Client: What is the target, and where does the binder sit on it?

Consultant: The target is the YfcL protein from Gallaecimonas, possibly a single domain of it. The site is mostly helical with some loop, and it combines hydrophobic side chains with several acidic ones. Nothing here is measured: structures and effects on binding are all computed predictions.

Client: Here is the target sequence: MAYQQFLDNIQTQLDDLVVTGSDDDLFASGYLQGHVSLSAGQYELEETEPQVAELKVRVKASLNKAIEAGELNPQDQALVVGLWERVSQ

The starting binder is this nanobody of 123 residues: QVQLVETGGGLVQAGGSLRLSCVASGGTSGIYRMGWFRQAPGKERDFVAGIRLGTDFTYYQDSVKGRFTISRDNAKNTVYLQMNSLKPEDTAVYYCKASLDNEYDPDVYDYVWGRGTLVTVSS

Predicted starting complex, target first:
């Protein structure tokens, strides 16, 4: 329940940005949601009990890989990383 | 100086389609995202769809997902909004927006707006 509640809380916070947020917020929300969903889906296939701490490691690694590949300029990197830090507490 | 010019607006019956174009000109090399907003009479300007240039990552307001598609041509100077299954509530002035990087300070966010194109959807 803690793992799924963590994911649900992230989804709720990202969905709330769609209502009141700027296009920067909607970009960061959609981009981050893709990385979280991919990481969670891959993790959950591993037939181990999912843990919030490990998911956070995987999401951060997924974002770092995209940043190292040049997918985000400094402005968008700041938006996405900052959003992840806010919603993953 | 970046300038954005929208075209393709007009009158269309509900259920119909329109394709909007936004042409960017001037010093466009710093543009990293482009998007569409709309403003209905008496309403605030609302986000519709966006695209990150380079990766072509797209993102949409929930109310248009599955009906609207944002895309760009390979020259990276033109962004399109394909609007299908149009509803009367889609009636608005549609604005293009470009987000530009600031090579001196990554914490500074610069935006340019177009003048808009009117879309009217009749029932």
């Amino acid at each position: 329940m803690a793992y799924q509640q963590f994911l649900d809380n992230i989804q709720t916070q990202l969905d709330d940005l769609v209502v009141t947020g700027s296009d920067d917020d909607l970009f960061a929300s959609g981009y981050l949601q893709g990385h979280v969903s991919l990481s969670a889906g891959q993790y959950e296939l591993e037939e181990t009990e999912p843990q919030v701490a490990e998911l956070k490691v995987r999401v951060k690694a997924s974002l770092n890989k995209a940043i190292e590949a040049g997918e985000l300029n400094p402005q968008d990197q700041a938006l996405v990383v900052g959003l992840w830090e806010r919603v993953s507490q | 100086q970046v300038q954005l010019v929208e075209t393709g607006g007009g009158l269309v019956q509900a259920g119909g389609s329109l394709r909007l174009s936004c042409v960017a000109s001037g010093g466009t090399s710093g543009i990293y995202r482009m998007g569409w907003f709309r403003q209905a009479p008496g309403k605030e300007r609302d986000f519709v769809a966006g695209i990150r240039l380079g990766t072509d990552f797209t993102y949409y307001q929930d109310s248009v997902k599955g009906r609207f598609t944002i895309s760009r041509d390979n020259a990276k100077n033109t962004v399109y909004l394909q609007m299908n299954s149009l509803k009367p509530e889609d009636t608005a002035v549609y604005y293009c927006k470009a987000s530009l990087d600031n090579e001196y300070d990554p914490d500074v966010y610069d935006y340019v707006w177009g003048r808009g194109t009117l879309v009217t959807v009749s029932s």

How do they meet?

Consultant: Numbering runs sequentially along each chain, with no antibody scheme. In the binder's CDR1, Y32 rests against target N73 and D76, while R33 forms salt bridges with target D23, D24 and D76. In CDR2, R52, F57 and Y59 gather around target F27, and T55 touches target E71. Framework residues F37 and F47 meet target D23. From CDR3, K97, P106, Y109 and Y111 reach target D23, P74, Q75 and D24, respectively. Each candidate is compared with the baseline, meaning the best design so far.

Client: Does F57N, in CDR2, leave binding intact?

Consultant: No, it is predicted to impair binding severely. The F57 ring lies against target F27, G30 and Y31, and with asparagine the binder has no reliable placement. A small polar amide is probably a poor cover for that aromatic patch. The baseline keeps F57.

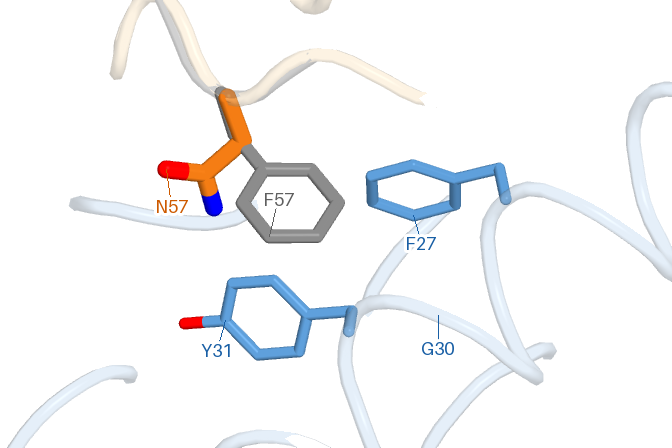
F57N is overlaid on the earlier pose, with the old side chain gray, the new one orange, and target F27, G30 and Y31 blue. Here and below, any dashes link polar atoms that lie close in one sampled model; the text follows the consensus of the predictions, so the two can differ.

Client: Would the N102G variant, in CDR3, hurt the binder's grip on the target?

Consultant: Yes, it is expected to weaken binding greatly. N102 only grazes target Q75, yet the glycine candidate has no dependable pose. So faint a contact does not explain the loss. Glycine might make the loop too flexible, but that is a guess.

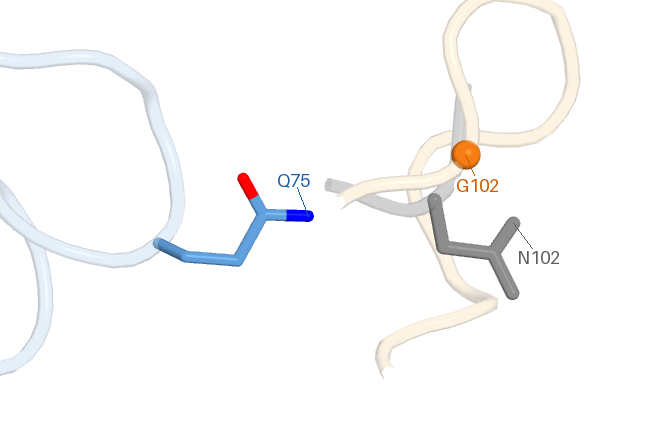
N102G is overlaid on the earlier pose beside target Q75.

Client: Would Y59R, in CDR2, make a stronger or a weaker candidate?

Consultant: Much weaker, the prediction suggests. Y59 leans on target L26 and F27, and no convincing complex emerges with arginine. Although the site is acidic overall, this spot is hydrophobic and probably suits a ring better than a flexible, charged chain.

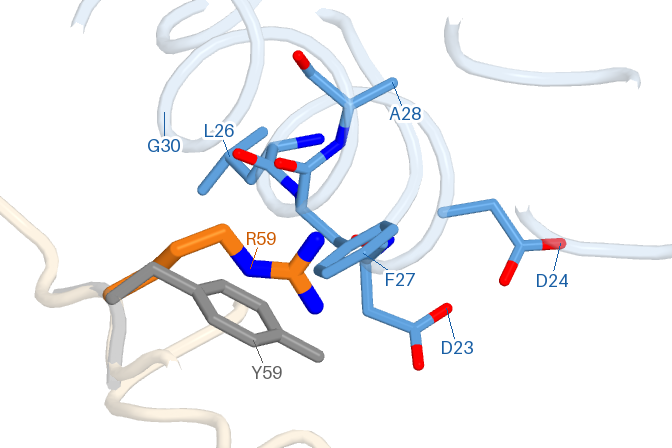
Y59R is overlaid on the earlier pose near target D23, L26 and F27.

Client: Good or bad for binding: P106L, in CDR3?

Consultant: Neither, as predicted binding is about the same. Leucine touches target P74 just as proline does, so either nonpolar side chain seems to serve. The hydrogen bond from binder Y109 to the backbone of target Q75 disappears. With no clear gain, the mutation is not carried forward.

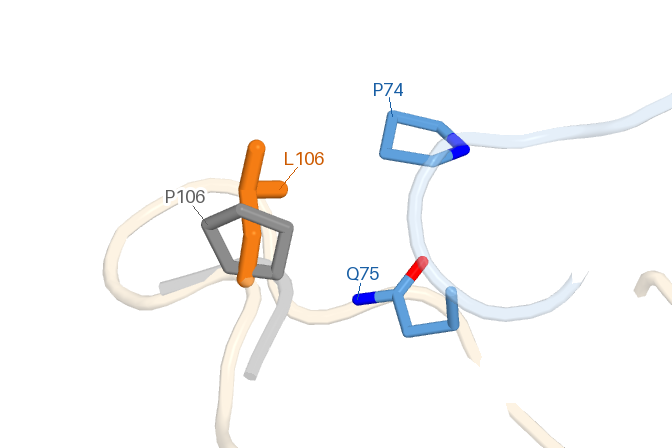
P106L is shown with target P74 and Q75.

Client: Do R33H in CDR1 and Y59E in CDR2 together weaken the interaction?

Consultant: Yes, the modelled interaction weakens sharply, and the binder's position becomes uncertain. R33 pairs with target D23, D24 and D76 and touches F27; the shorter, mostly neutral histidine is unlikely to match that. Glutamate replaces the ring over target L26 and F27 with a negative charge near an acidic surface. Either mutation could hurt, and this candidate cannot separate them.

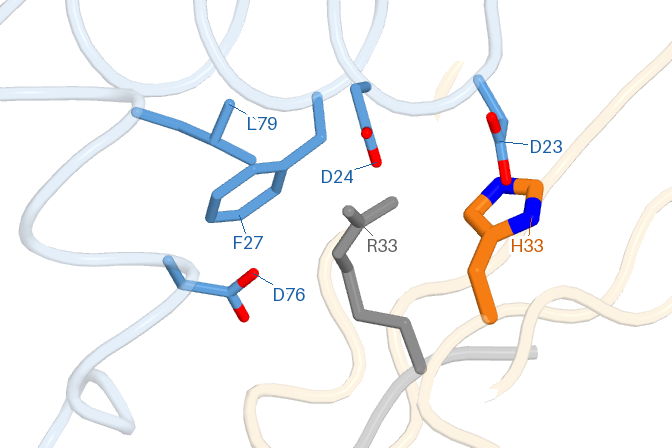
R33H is shown with target D23, D24, F27, D76 and L79.

Client: How's binding affected by F57I with Y59V?

Consultant: Very negatively, by prediction. The original CDR2 rings together cover target L26, F27, G30 and Y31, and their replacements yield no trustworthy pose. Both new side chains are hydrophobic, which suggests that size and shape matter too, though the blame cannot be divided.

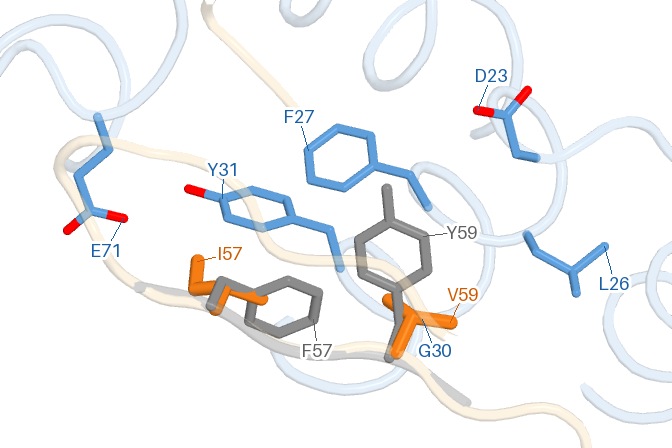
F57I and Y59V are overlaid on the earlier pose near target L26, F27, G30 and Y31.

Client: Does Y59I with P106L leave binding intact?

Consultant: No, computed binding is badly impaired, and the candidate cannot be placed with confidence. P106L alone is roughly neutral, so suspicion falls on Y59I, unless the two interact. A branched isoleucine probably cannot reproduce the broad contact of tyrosine with target L26 and F27.

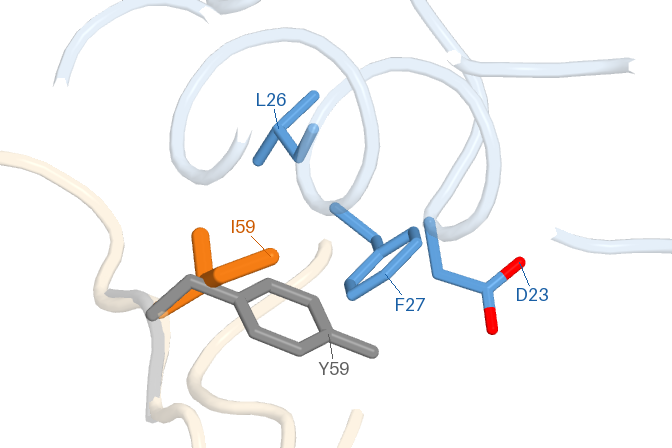
Y59I is overlaid on the earlier pose near target D23, L26 and F27.

Client: Would the Y111R variant, in CDR3, hurt the binder's grip?

Consultant: Yes, it is predicted to weaken binding. Y111 donates a hydrogen bond to target D24. Arginine could in principle form a salt bridge there, but no reliable pose supports one. Offering the opposite charge is apparently not enough at this position.

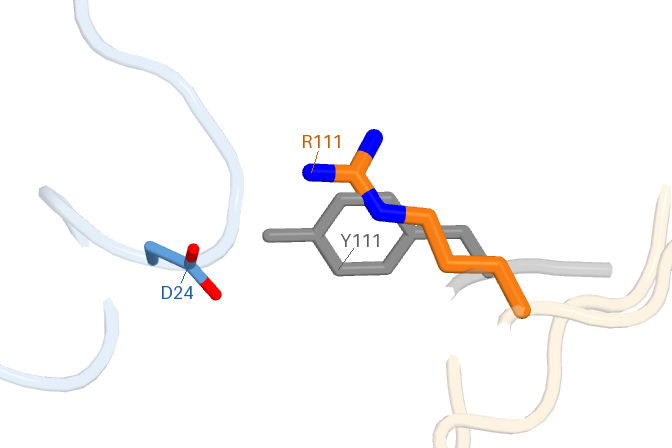
Y111R is shown with target D24.

Client: Would F57Y make a stronger or a weaker candidate?

Consultant: Far weaker, it seems from the prediction, with no well-defined complex. Tyrosine keeps the ring and adds only a hydroxyl. Perhaps the fit against target F27, G30 and Y31 leaves that group no room or no partner. Being aromatic does not appear to suffice here.

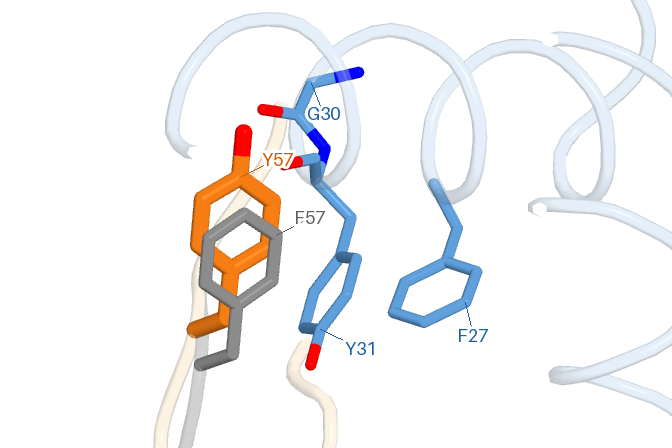
F57Y is shown with target F27, G30 and Y31.

Client: Good or bad for binding: F57I with S99K, in CDR2 and CDR3?

Consultant: Bad, as modelled. S99 has no stable contact, whereas K99 forms salt bridges with target D23 and D24. However, I57 holds only target Y31, giving up F27 and G30. The binder also loses the R33 salt bridge to target D23, and the hydrogen bonds from Y109 and Y111 to target Q75 and D24. The lysine may partly compete with R33, and its gains seem not to repay the losses. Neither mutation is kept.

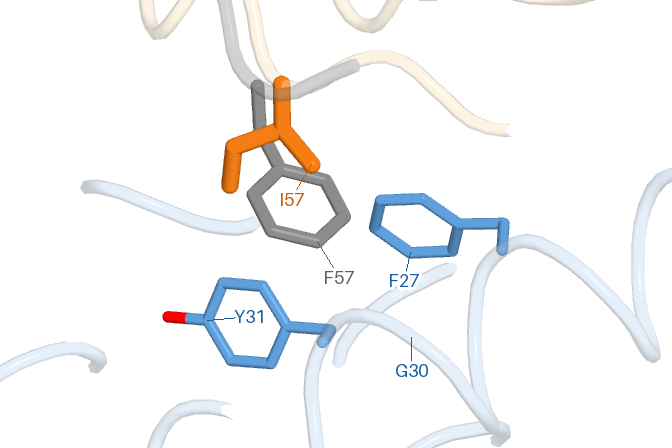
F57I is shown with target F27, G30 and Y31.

Client: Does Y32D, in CDR1, weaken the interaction?

Consultant: Yes, it is expected to weaken it a great deal. Y32 lies against target N73 and D76, and with aspartate the pose is unresolved. The mutation removes a broad ring and would set a negative charge beside target D76, so lost packing and repulsion are both plausible causes.

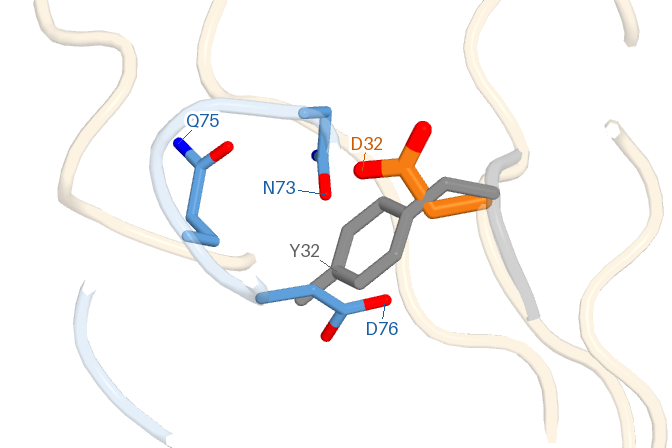
Y32D is overlaid on the earlier pose near target N73, Q75 and D76.

Client: How's binding affected by F57S?

Consultant: Negatively, with a large predicted loss and no credible placement. Serine is probably too small and polar to cover target F27, G30 and Y31. Together with the asparagine, isoleucine and tyrosine candidates, this points to a close fit for phenylalanine. The starting design is still the baseline.

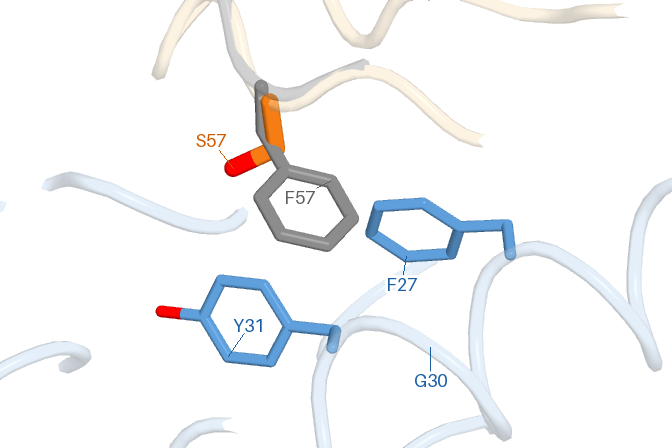
F57S is overlaid on the earlier pose near target F27, G30 and Y31.

Client: Does N102D with D107F, both in CDR3, leave binding intact?

Consultant: Yes, and it improves predicted binding. D107 has no lasting contact, but F107 settles against target P74, and aromatic rings often pair well with proline. D102 gives up the asparagine's faint touch on target Q75. The hydrogen bonds from binder Y109 to the target Q75 backbone and from Y111 to target D24 also go. The new packing is a plausible source of the gain, but neither mutation appears alone, so neither can take the credit. Both enter the baseline.

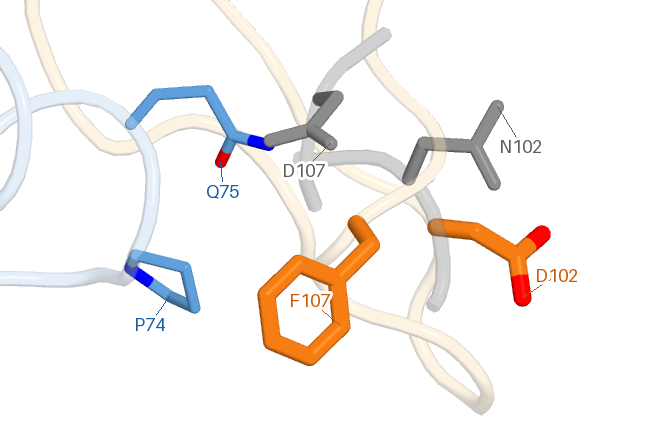
D107F and N102D are shown near target P74 and Q75, with the old binder overlaid on the new pose.

Client: Would the R52L variant, in CDR2, hurt the binder's grip?

Consultant: No, it is predicted to improve it. R52 touches target F27, hydrogen-bonds to the E71 backbone and forms a salt bridge with D76. Leucine surrenders those polar links, keeps target F27 and adds Y31. A compact hydrophobic side chain may suit these rings better, while avoiding the cost of stripping water from a charge. R52L joins the baseline.

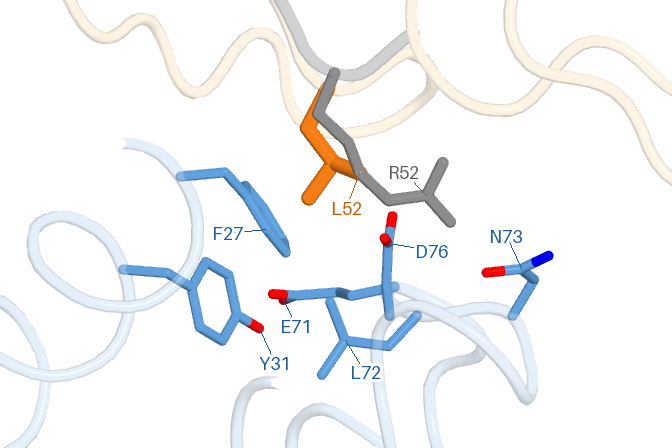
R52L is shown with target F27, Y31, E71 and D76.

Client: Would Y59D make a stronger or a weaker candidate?

Consultant: Much weaker, going by the prediction, and its pose is uncertain. Aspartate removes the ring lying on target L26 and F27 and would bring a negative charge near target D23. Since candidates with basic, acidic and aliphatic replacements all suffer, losing the tyrosine is the likeliest common cause. Y59 stays.

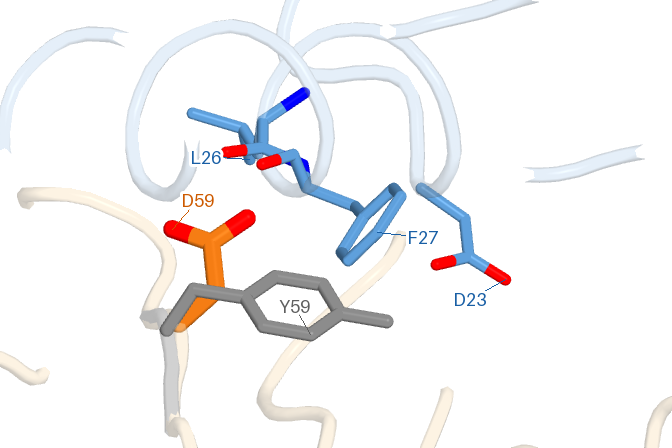
Y59D is overlaid on the earlier pose near target D23, L26 and F27.

Client: Good or bad for binding: G54S, in CDR2?

Consultant: Good, as computed. Glycine makes no consistent contact, whereas serine rests against target E71 and hydrogen-bonds to its backbone. That backbone loses a partner with R52L, so this small polar residue may restore the link to the target loop while leucine keeps its packing. G54S is carried forward.

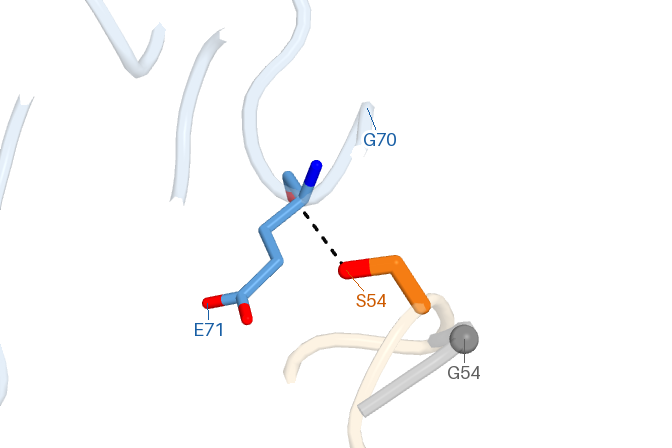
G54S is shown with target G70 and E71.

Client: Which design is best overall?

Consultant: The one with R52L, G54S, N102D and D107F. It is predicted to bind far better than the start, with a confidently modelled interface. Its sequence is: QVQLVETGGGLVQAGGSLRLSCVASGGTSGIYRMGWFRQAPGKERDFVAGILLSTDFTYYQDSVKGRFTISRDNAKNTVYLQMNSLKPEDTAVYYCKASLDDEYDPFVYDYVWGRGTLVTVSS

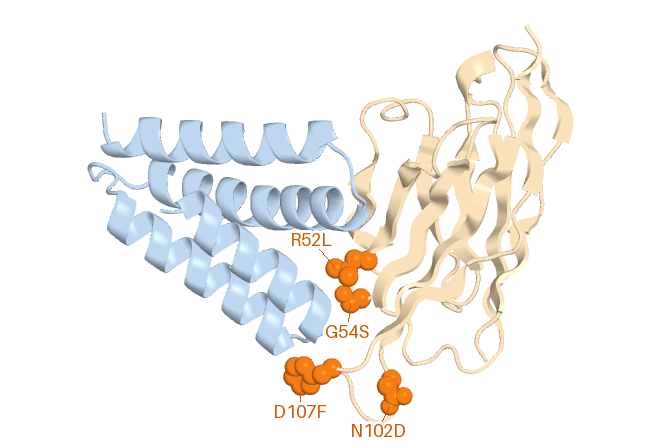
The whole final complex shows the target in pale blue and the binder in pale orange, with side chains that differ from the start as orange spheres.

Client: So what does this target want from a binder?

Consultant: The predictions favor a hydrophobic CDR2 core over target L26, F27, G30 and Y31, with phenylalanine at binder position 57, tyrosine at 59 and leucine at 52. Around it, they favor keeping positive charges on the target's acids: in the final model, binder R33 pairs with target D24 and D76, and binder K97 with target D23. At the target's loop and adjoining helix, the preferred design has a small polar S54 against E71, an aromatic Y32 against N73 and D76, and nonpolar P106 and F107 against P74, with F107 accompanied by binder D102.

They argue against replacing binder F57 or Y59, even with similar chemistry, and against aspartate at 32, glycine at 102 or arginine at 111. Extra salt bridges are no guarantee on this acidic site, where the predictions favor well-fitted packing supported by well-placed polar contacts.